# Design review: an antibody Fv against an Lrp/AsnC family regulator

The target was an Lrp/AsnC family transcriptional regulator from the TACK group.

Target sequence: MYALTVKAYVLIQVTPGKTDEILEQLVKIQGVKQASPVTGRYDIIAYVEAESIADLGRIVTRSIRAISGVLSTETAVVISS

Starting Fv, with each chain numbered sequentially: VH: EVQLEQSGAELMKPGASVKISCKATGYAVTSFDIEWIKQRPGHSLEWIGEIDPGIDYTYYNEKVKGKVTFTADASSNTAYMQLSSLTSEDSAVYYCARGGLGYKYWGQGTTLTVSS VL: DIELTQSPATLSVTPGDSVSLSCRASQSVSLELHWYQQKSHESPRLLIKYASELVSGIPSRFSGSGSGTDFTLSINSVETEDFGVYFCQQGMYRPATFGGGTKLDIK

All structures were modeled, and the effects on binding are estimates that no experiment has tested.

## Variant 1

Carrying heavy-chain p.Asp33Glu and light-chain p.Tyr50Asn, the binder was predicted to attach far less firmly than the starting design. Asp33, in CDR-H1, had formed a salt bridge with target Lys33. Tyr50, in CDR-L2, had hydrogen-bonded to target Asp55 and rested against target Arg58. A longer acid and a smaller amide may have suited neither site, but no reliable binding pose emerged to show this. Neither mutation was kept.

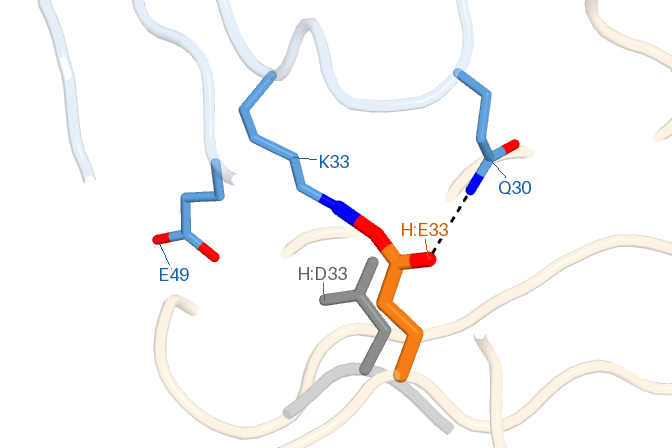
Heavy-chain p.Asp33Glu with target Gln30, Lys33 and Glu49, showing the old side chain in gray, the new one in orange and the target's residues in blue. Throughout, dashed lines are the polar contacts of just the one model drawn; the text follows the consensus of the predictions, so the two can differ.

## Variant 2

Modeling suggested that, upon heavy-chain p.Gly100Lys and light-chain p.Arg94Val, the binder lost much of its affinity. Arg94, in CDR-L3, had hydrogen-bonded to the backbone of target Val27, Ile29 and Val32. Valine has no side-chain donors and lost these bonds, though the main-chain bond to target Lys28 survived. In CDR-H3, Lys100 reached target Glu49 and Glu51 but brought positive charge close to target Lys33. The pair was dropped.

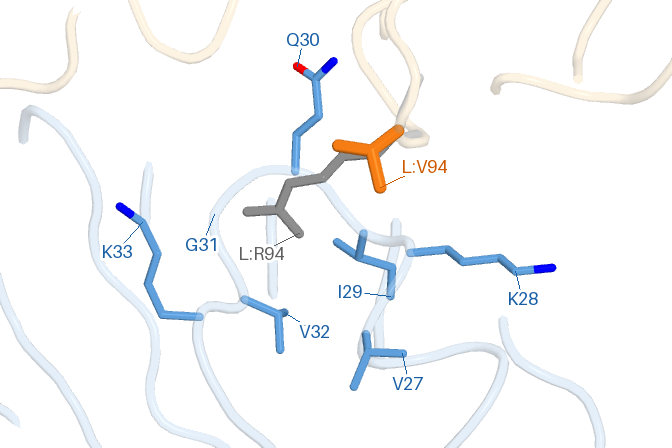
Light-chain p.Arg94Val with target residues Val27 through Lys33.

## Variant 3

Given heavy-chain p.Tyr57Asp and light-chain p.Arg94Val, the binder was expected to bind far worse. The ring of Tyr57, in CDR-H2, had lain against target Lys33. Aspartate offered a complementary charge but little nonpolar surface, while valine again removed the donors of Arg94. The complex could not be modeled dependably, and the starting design stayed.

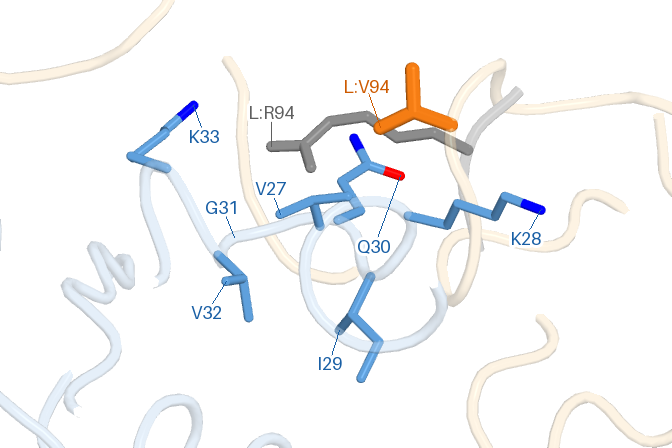
Light-chain p.Arg94Val with the target segment from Val27 to Lys33.

## Variant 4

Introducing heavy-chain p.Tyr57His and p.Gly99Glu brought a steep decline in predicted binding, and neither was retained. Histidine put a smaller, more polar ring where tyrosine had met target Lys33. Gly99, in CDR-H3, had grazed target Glu51, so glutamate may have added crowding and repulsion. With the pose uncertain, both explanations were tentative.

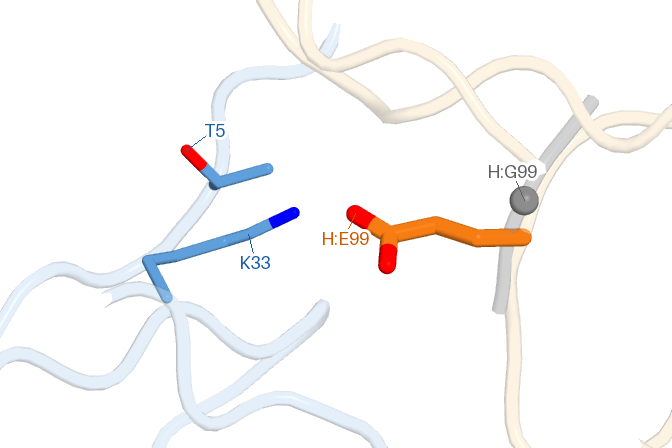
Heavy-chain p.Gly99Glu with target Thr5 and Lys33.

## Variant 5

The variant with heavy-chain p.Glu50Trp and p.Gly100His was built from the best design so far and was computed to be much the weaker binder. Glu50, in CDR-H2, had hydrogen-bonded to target Gln30, and Gly100 had lain at the edge of target Glu51. Two added rings may have been too bulky, although no trustworthy pose was available to check. Both were discarded.

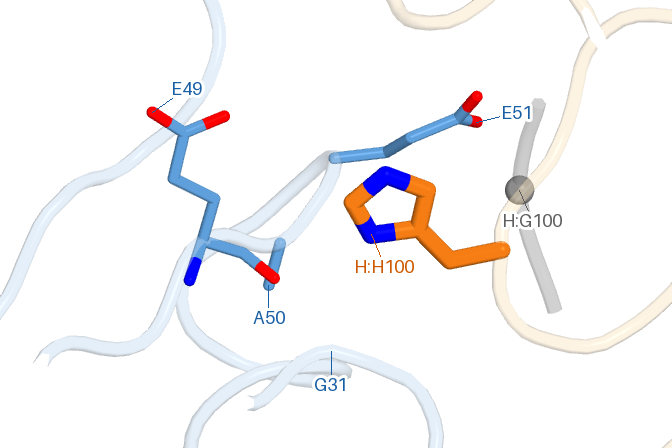
Heavy-chain p.Gly100His with target Gly31, Glu49, Ala50 and Glu51.

## Variant 6

With heavy-chain p.Asp33Gly and light-chain p.Tyr93Ser, predicted affinity sank below that of the best design so far. Glycine gave up the salt bridge to target Lys33, and serine, in CDR-L3, only brushed target Ile29, where tyrosine had packed. Heavy-chain Glu50 switched from target Gln30 to a salt bridge with target Lys33, which apparently did not compensate. The pair was set aside.

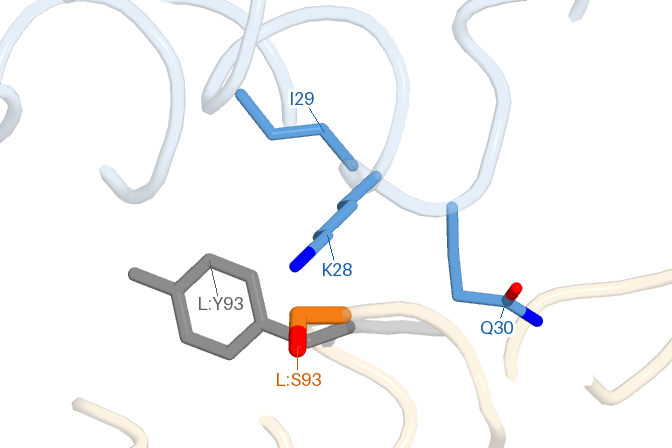
Light-chain p.Tyr93Ser with target Lys28, Ile29 and Gln30.

## Variant 7

Carrying heavy-chain p.Leu101Tyr and light-chain p.Arg94Gly, the binder was predicted to hold the target far less firmly. Leu101, in CDR-H3, had sat against target Gln30 and Asp55, where tyrosine would need more room. Glycine removed the whole side chain that had bonded to the target backbone. The model found no convincing arrangement, and neither mutation went forward.

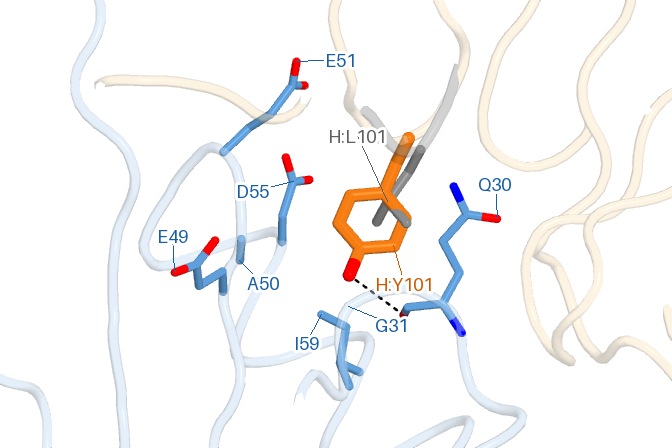
Heavy-chain p.Leu101Tyr with target Gln30, Gly31, Glu49, Ala50, Glu51, Asp55 and Ile59.

## Variant 8

Modeling suggested that heavy-chain p.Ile55Lys with light-chain p.Glu32Gln lowered affinity. In CDR-H2, Ile55 had skimmed target Lys33, Tyr47 and Glu49, whereas lysine settled against Tyr47 without forming a salt bridge. In CDR-L1, neutral Gln32 exchanged the salt bridge to target Arg62 for a hydrogen bond to target Ser63, plausibly a poor trade. The starting design remained the best so far.

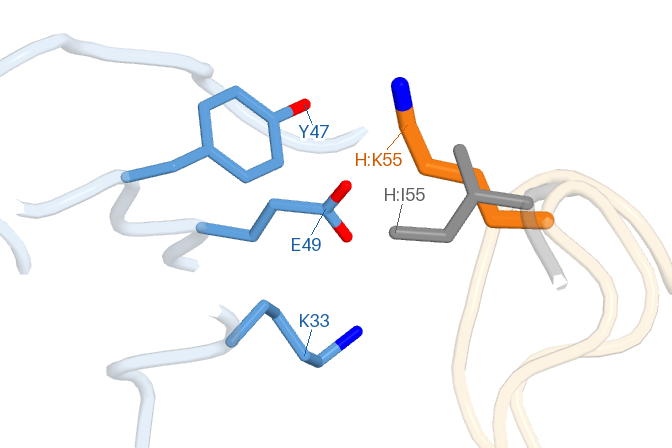
Heavy-chain p.Ile55Lys with target Lys33, Tyr47 and Glu49.

## Variant 9

Given heavy-chain p.Leu101Ile and light-chain p.Glu53Ser, the binder was expected to bind about as well as before. Ile101 kept target Asp55 and exchanged Gln30 for Glu51, adding a backbone hydrogen bond there. Ser53, in CDR-L2, lost a marginal contact with target Arg58, to which light-chain Tyr50 now hydrogen-bonded. Heavy-chain Phe32 and light-chain Leu31 lost some packing, so gains and losses may have balanced. The mutations were not adopted.

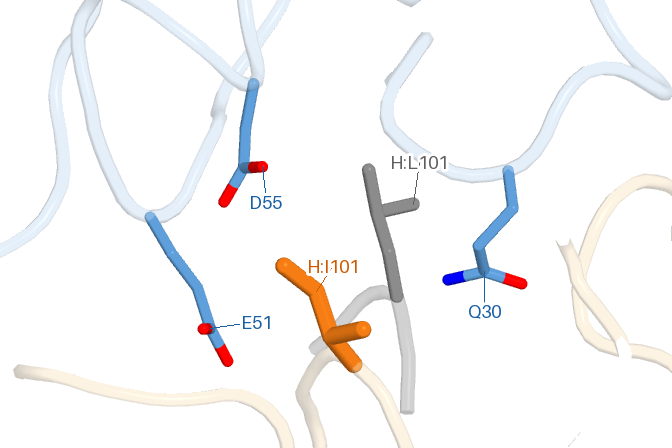
Heavy-chain p.Leu101Ile with target Gln30, Glu51 and Asp55.

## Variant 10

Introducing light-chain p.Gly91Thr and p.Met92Trp, both in CDR-L3, produced a large drop in predicted binding. Thr91 stayed as peripheral to target Gln30 as glycine had been. Trp92 lay against target Arg62 and Ser63 but lacked methionine's main-chain hydrogen bond with Gln30, and light-chain Glu32 lost its salt bridge to Arg62. The extra bulk may have displaced these polar contacts. Neither mutation was kept.

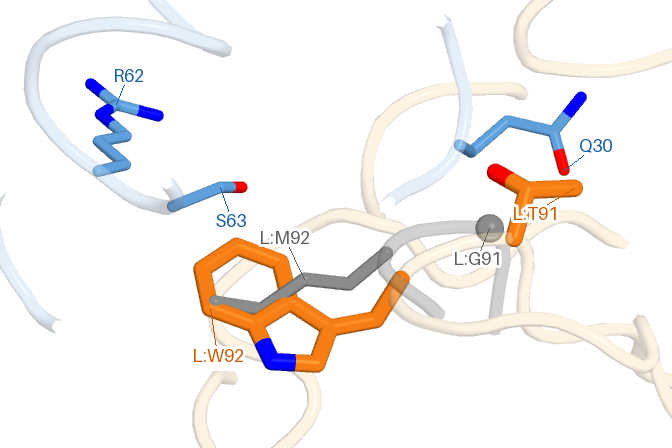
Light-chain p.Met92Trp and p.Gly91Thr with target Gln30, Arg62 and Ser63.

## Variant 11

The heavy-chain p.Phe32Leu and light-chain p.Arg94Trp variant was modeled as a far weaker binder than the best design so far and was dropped. Phe32, in CDR-H1, had covered target Ala3, Leu4, Thr5 and Glu51, and leucine offered a smaller surface. Tryptophan's rigid ring and lone donor seemed unlikely to reproduce arginine's backbone bonds. The pose was too uncertain to interpret.

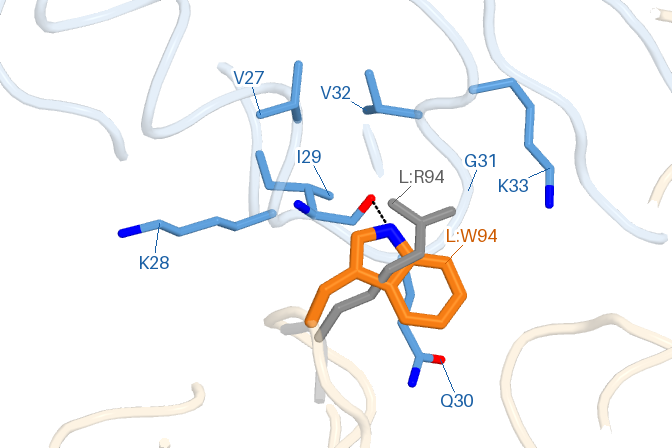
Light-chain p.Arg94Trp with target residues Val27 through Lys33.

## Variant 12

With heavy-chain p.Ala28Pro and p.Gly102Thr, predicted affinity rose above that of the best design so far. In CDR-H1, Ala28 had made no lasting contact, whereas proline nestled against target Tyr2, as its ring often does with aromatic residues. Position 102, in CDR-H3, had no steady contact either way, and heavy-chain Phe32 lost touch with target Leu4. The new packing or stiffer loops could explain the gain. Both mutations were carried forward.

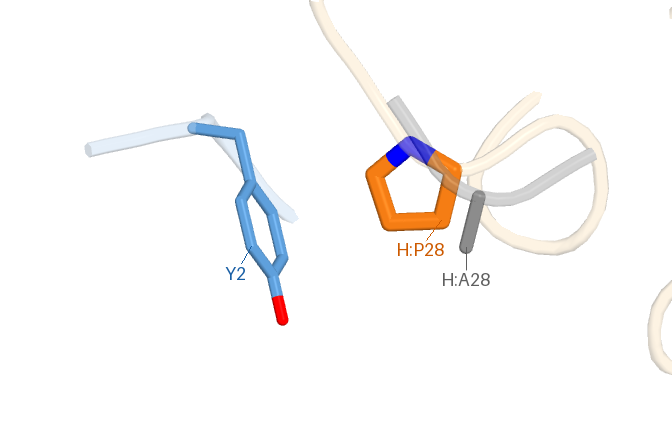
Heavy-chain p.Ala28Pro with target Tyr2.

## Variant 13

Carrying heavy-chain p.Asp33Glu and light-chain p.Arg94Phe, the binder was predicted to attach far less firmly than variant 12. Glutamate lengthened the acid that had paired with target Lys33, and phenylalanine had no side-chain donor for the backbone of target Val27, Ile29 and Val32. No dependable pose was obtained, so variant 12 stood.

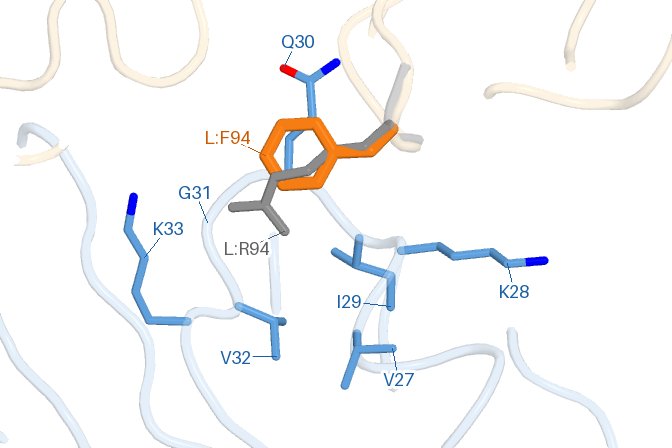
Light-chain p.Arg94Phe with target residues Val27 through Lys33.

## Variant 14

Modeling suggested that, upon heavy-chain p.Ser31Asn and light-chain p.Glu32Asp, the binder gained affinity. Ser31, in CDR-H1, had only skirted the target's N-terminal loop. The longer asparagine hydrogen-bonded to the backbone of target Ala3 and leaned on Leu4, while Asp32 preserved the salt bridge to target Arg62. The added reach was a plausible cause, although the shorter acid may also have helped. This became the best design so far.

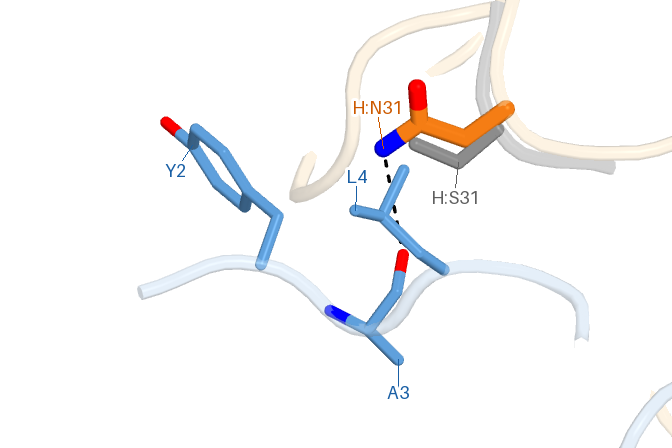
Heavy-chain p.Ser31Asn with target Tyr2, Ala3 and Leu4.

## Variant 15

Given light-chain p.Asp32His and p.Tyr50Gly, the binder was expected to bind worse. His32 touched target Arg62 and hydrogen-bonded to Ser63 but, like glutamine earlier, made no salt bridge. Gly50 lost tyrosine's hydrogen bond to target Asp55 and its contact with Arg58. Both mutations probably loosened the hold on this helix, and variant 14 was retained.

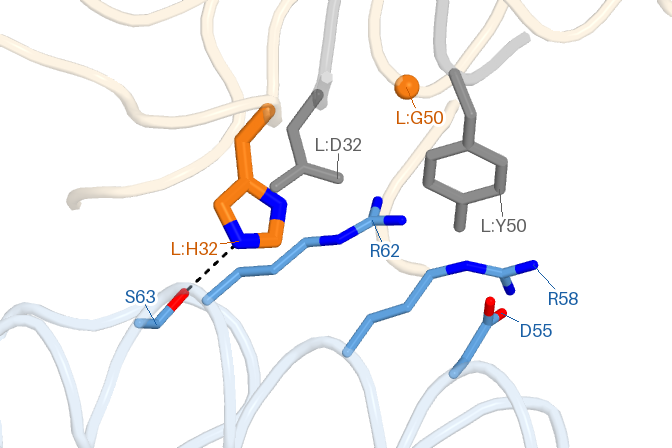
Light-chain p.Asp32His and p.Tyr50Gly with target Asp55, Arg58, Arg62 and Ser63.

## Variant 16

Introducing heavy-chain p.Asp52Asn and p.Tyr57Phe, both in CDR-H2, gave an improvement in predicted binding. Asp52 had formed a salt bridge with target Lys33 but sat near the like-charged target Glu49. Asparagine gave up the bridge and hydrogen-bonded to Glu49, and heavy-chain Asp33 no longer lay close to that acid. Phe57 kept a ring against target Lys33. Relief of repulsion may have outweighed both the lost bridge and light-chain Arg94's new proximity to Lys33. Both mutations were carried forward.

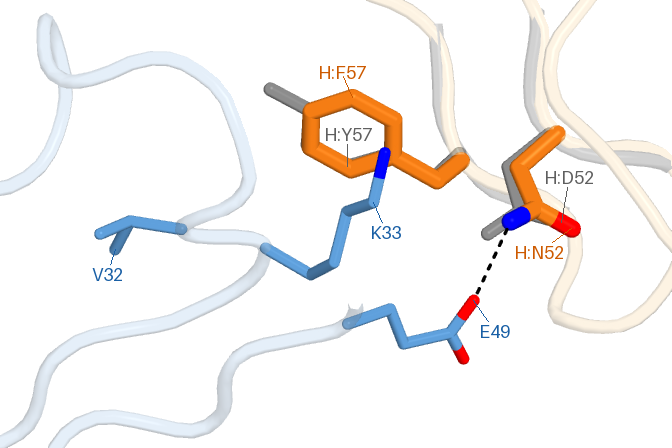
Heavy-chain p.Asp52Asn and p.Tyr57Phe with target Val32, Lys33 and Glu49.

## Variant 17

The heavy-chain p.Phe57His and light-chain p.Tyr93Asp variant, built from variant 16, was computed to be much the weaker binder. His57 stayed against target Lys33 and bonded to its backbone. Asp93 gained a backbone hydrogen bond with target Gln30 but lost the packing against Ile29. Salt bridges from heavy-chain Arg98 to target Glu51 and from light-chain Asp32 to target Arg62 disappeared, suggesting a wider disturbance. The pair was discarded.

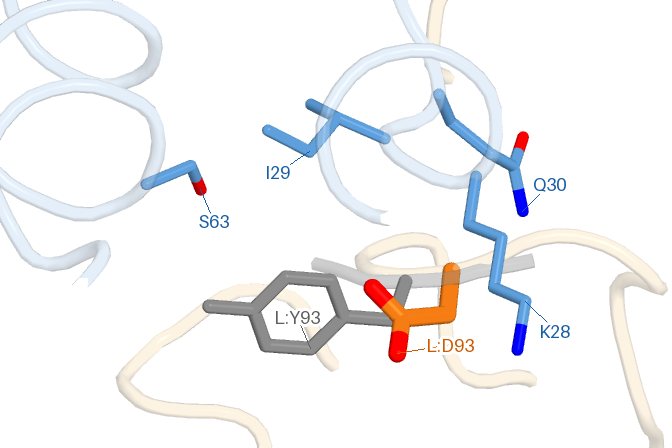
Light-chain p.Tyr93Asp with target Lys28, Ile29, Gln30 and Ser63.

## Variant 18

With heavy-chain p.Phe32Ala and p.Asn52Asp, predicted affinity fell far below that of the best design so far. Alanine lost the ring's contacts with target Ala3, Thr5 and Glu51, and heavy-chain Asn31 lost its bond to Ala3. Asp52 restored both the salt bridge to target Lys33 and the repulsion from Glu49. Earlier designs had tolerated Asp52, so the missing ring was the likelier main cause. Neither mutation was kept.

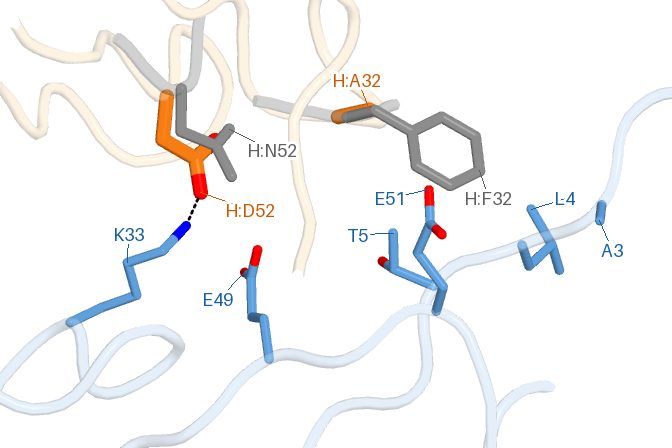
Heavy-chain p.Phe32Ala and p.Asn52Asp with target Ala3, Leu4, Thr5, Lys33, Glu49 and Glu51.

## The final design and what the target wants

Variant 16 was the best overall and was predicted to bind far better than the starting design. It carried heavy-chain p.Ala28Pro, p.Ser31Asn, p.Asp52Asn, p.Tyr57Phe and p.Gly102Thr, plus light-chain p.Glu32Asp.

Final Fv: VH: EVQLEQSGAELMKPGASVKISCKATGYPVTNFDIEWIKQRPGHSLEWIGEINPGIDFTYYNEKVKGKVTFTADASSNTAYMQLSSLTSEDSAVYYCARGGLTYKYWGQGTTLTVSS VL: DIELTQSPATLSVTPGDSVSLSCRASQSVSLDLHWYQQKSHESPRLLIKYASELVSGIPSRFSGSGSGTDFTLSINSVETEDFGVYFCQQGMYRPATFGGGTKLDIK

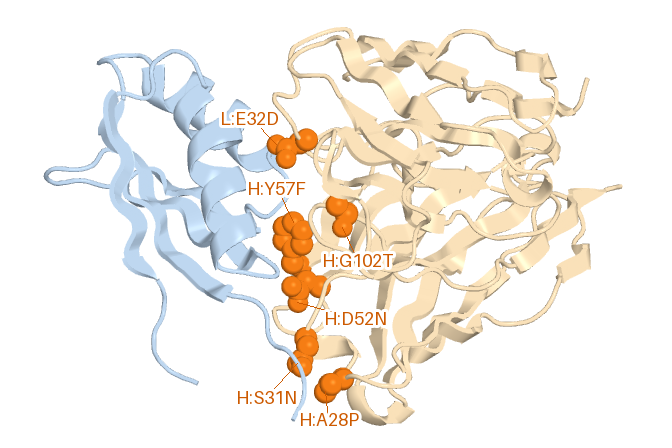
The final complex, with the target in pale blue, the binder in pale orange and the side chains that differ from the start as orange spheres.

Mutations always came in pairs, so each position's role was inferred. On the heavy chain, the predictions favored Pro28, an amide at 31 and an aromatic ring at 32 against the target's N-terminal loop. Around target Lys33 and Glu49, they favored a short acid at 33, a neutral amide at 52 and phenylalanine at 57. Heavy-chain Glu50 and Arg98 supplied partners for target Gln30 and Glu51, while position 101 appeared to accept leucine or isoleucine.

On the light chain, the predictions favored an acid at 32 for target Arg62, tyrosine at 50 for target Asp55 and Arg58, and Met92 and Tyr93 along the target loop at Ile29 and Gln30. The most consistent preference was for Arg94, with its hydrogen bonds to the target backbone: every variant that replaced it was predicted to bind far worse.

The predictions also argued against enlarging heavy-chain Gly99 or Gly100, adding bulk at light-chain 91 and 92, crowding acids near target Glu49, and exchanging the interface's phenylalanines and tyrosines for smaller or more polar side chains.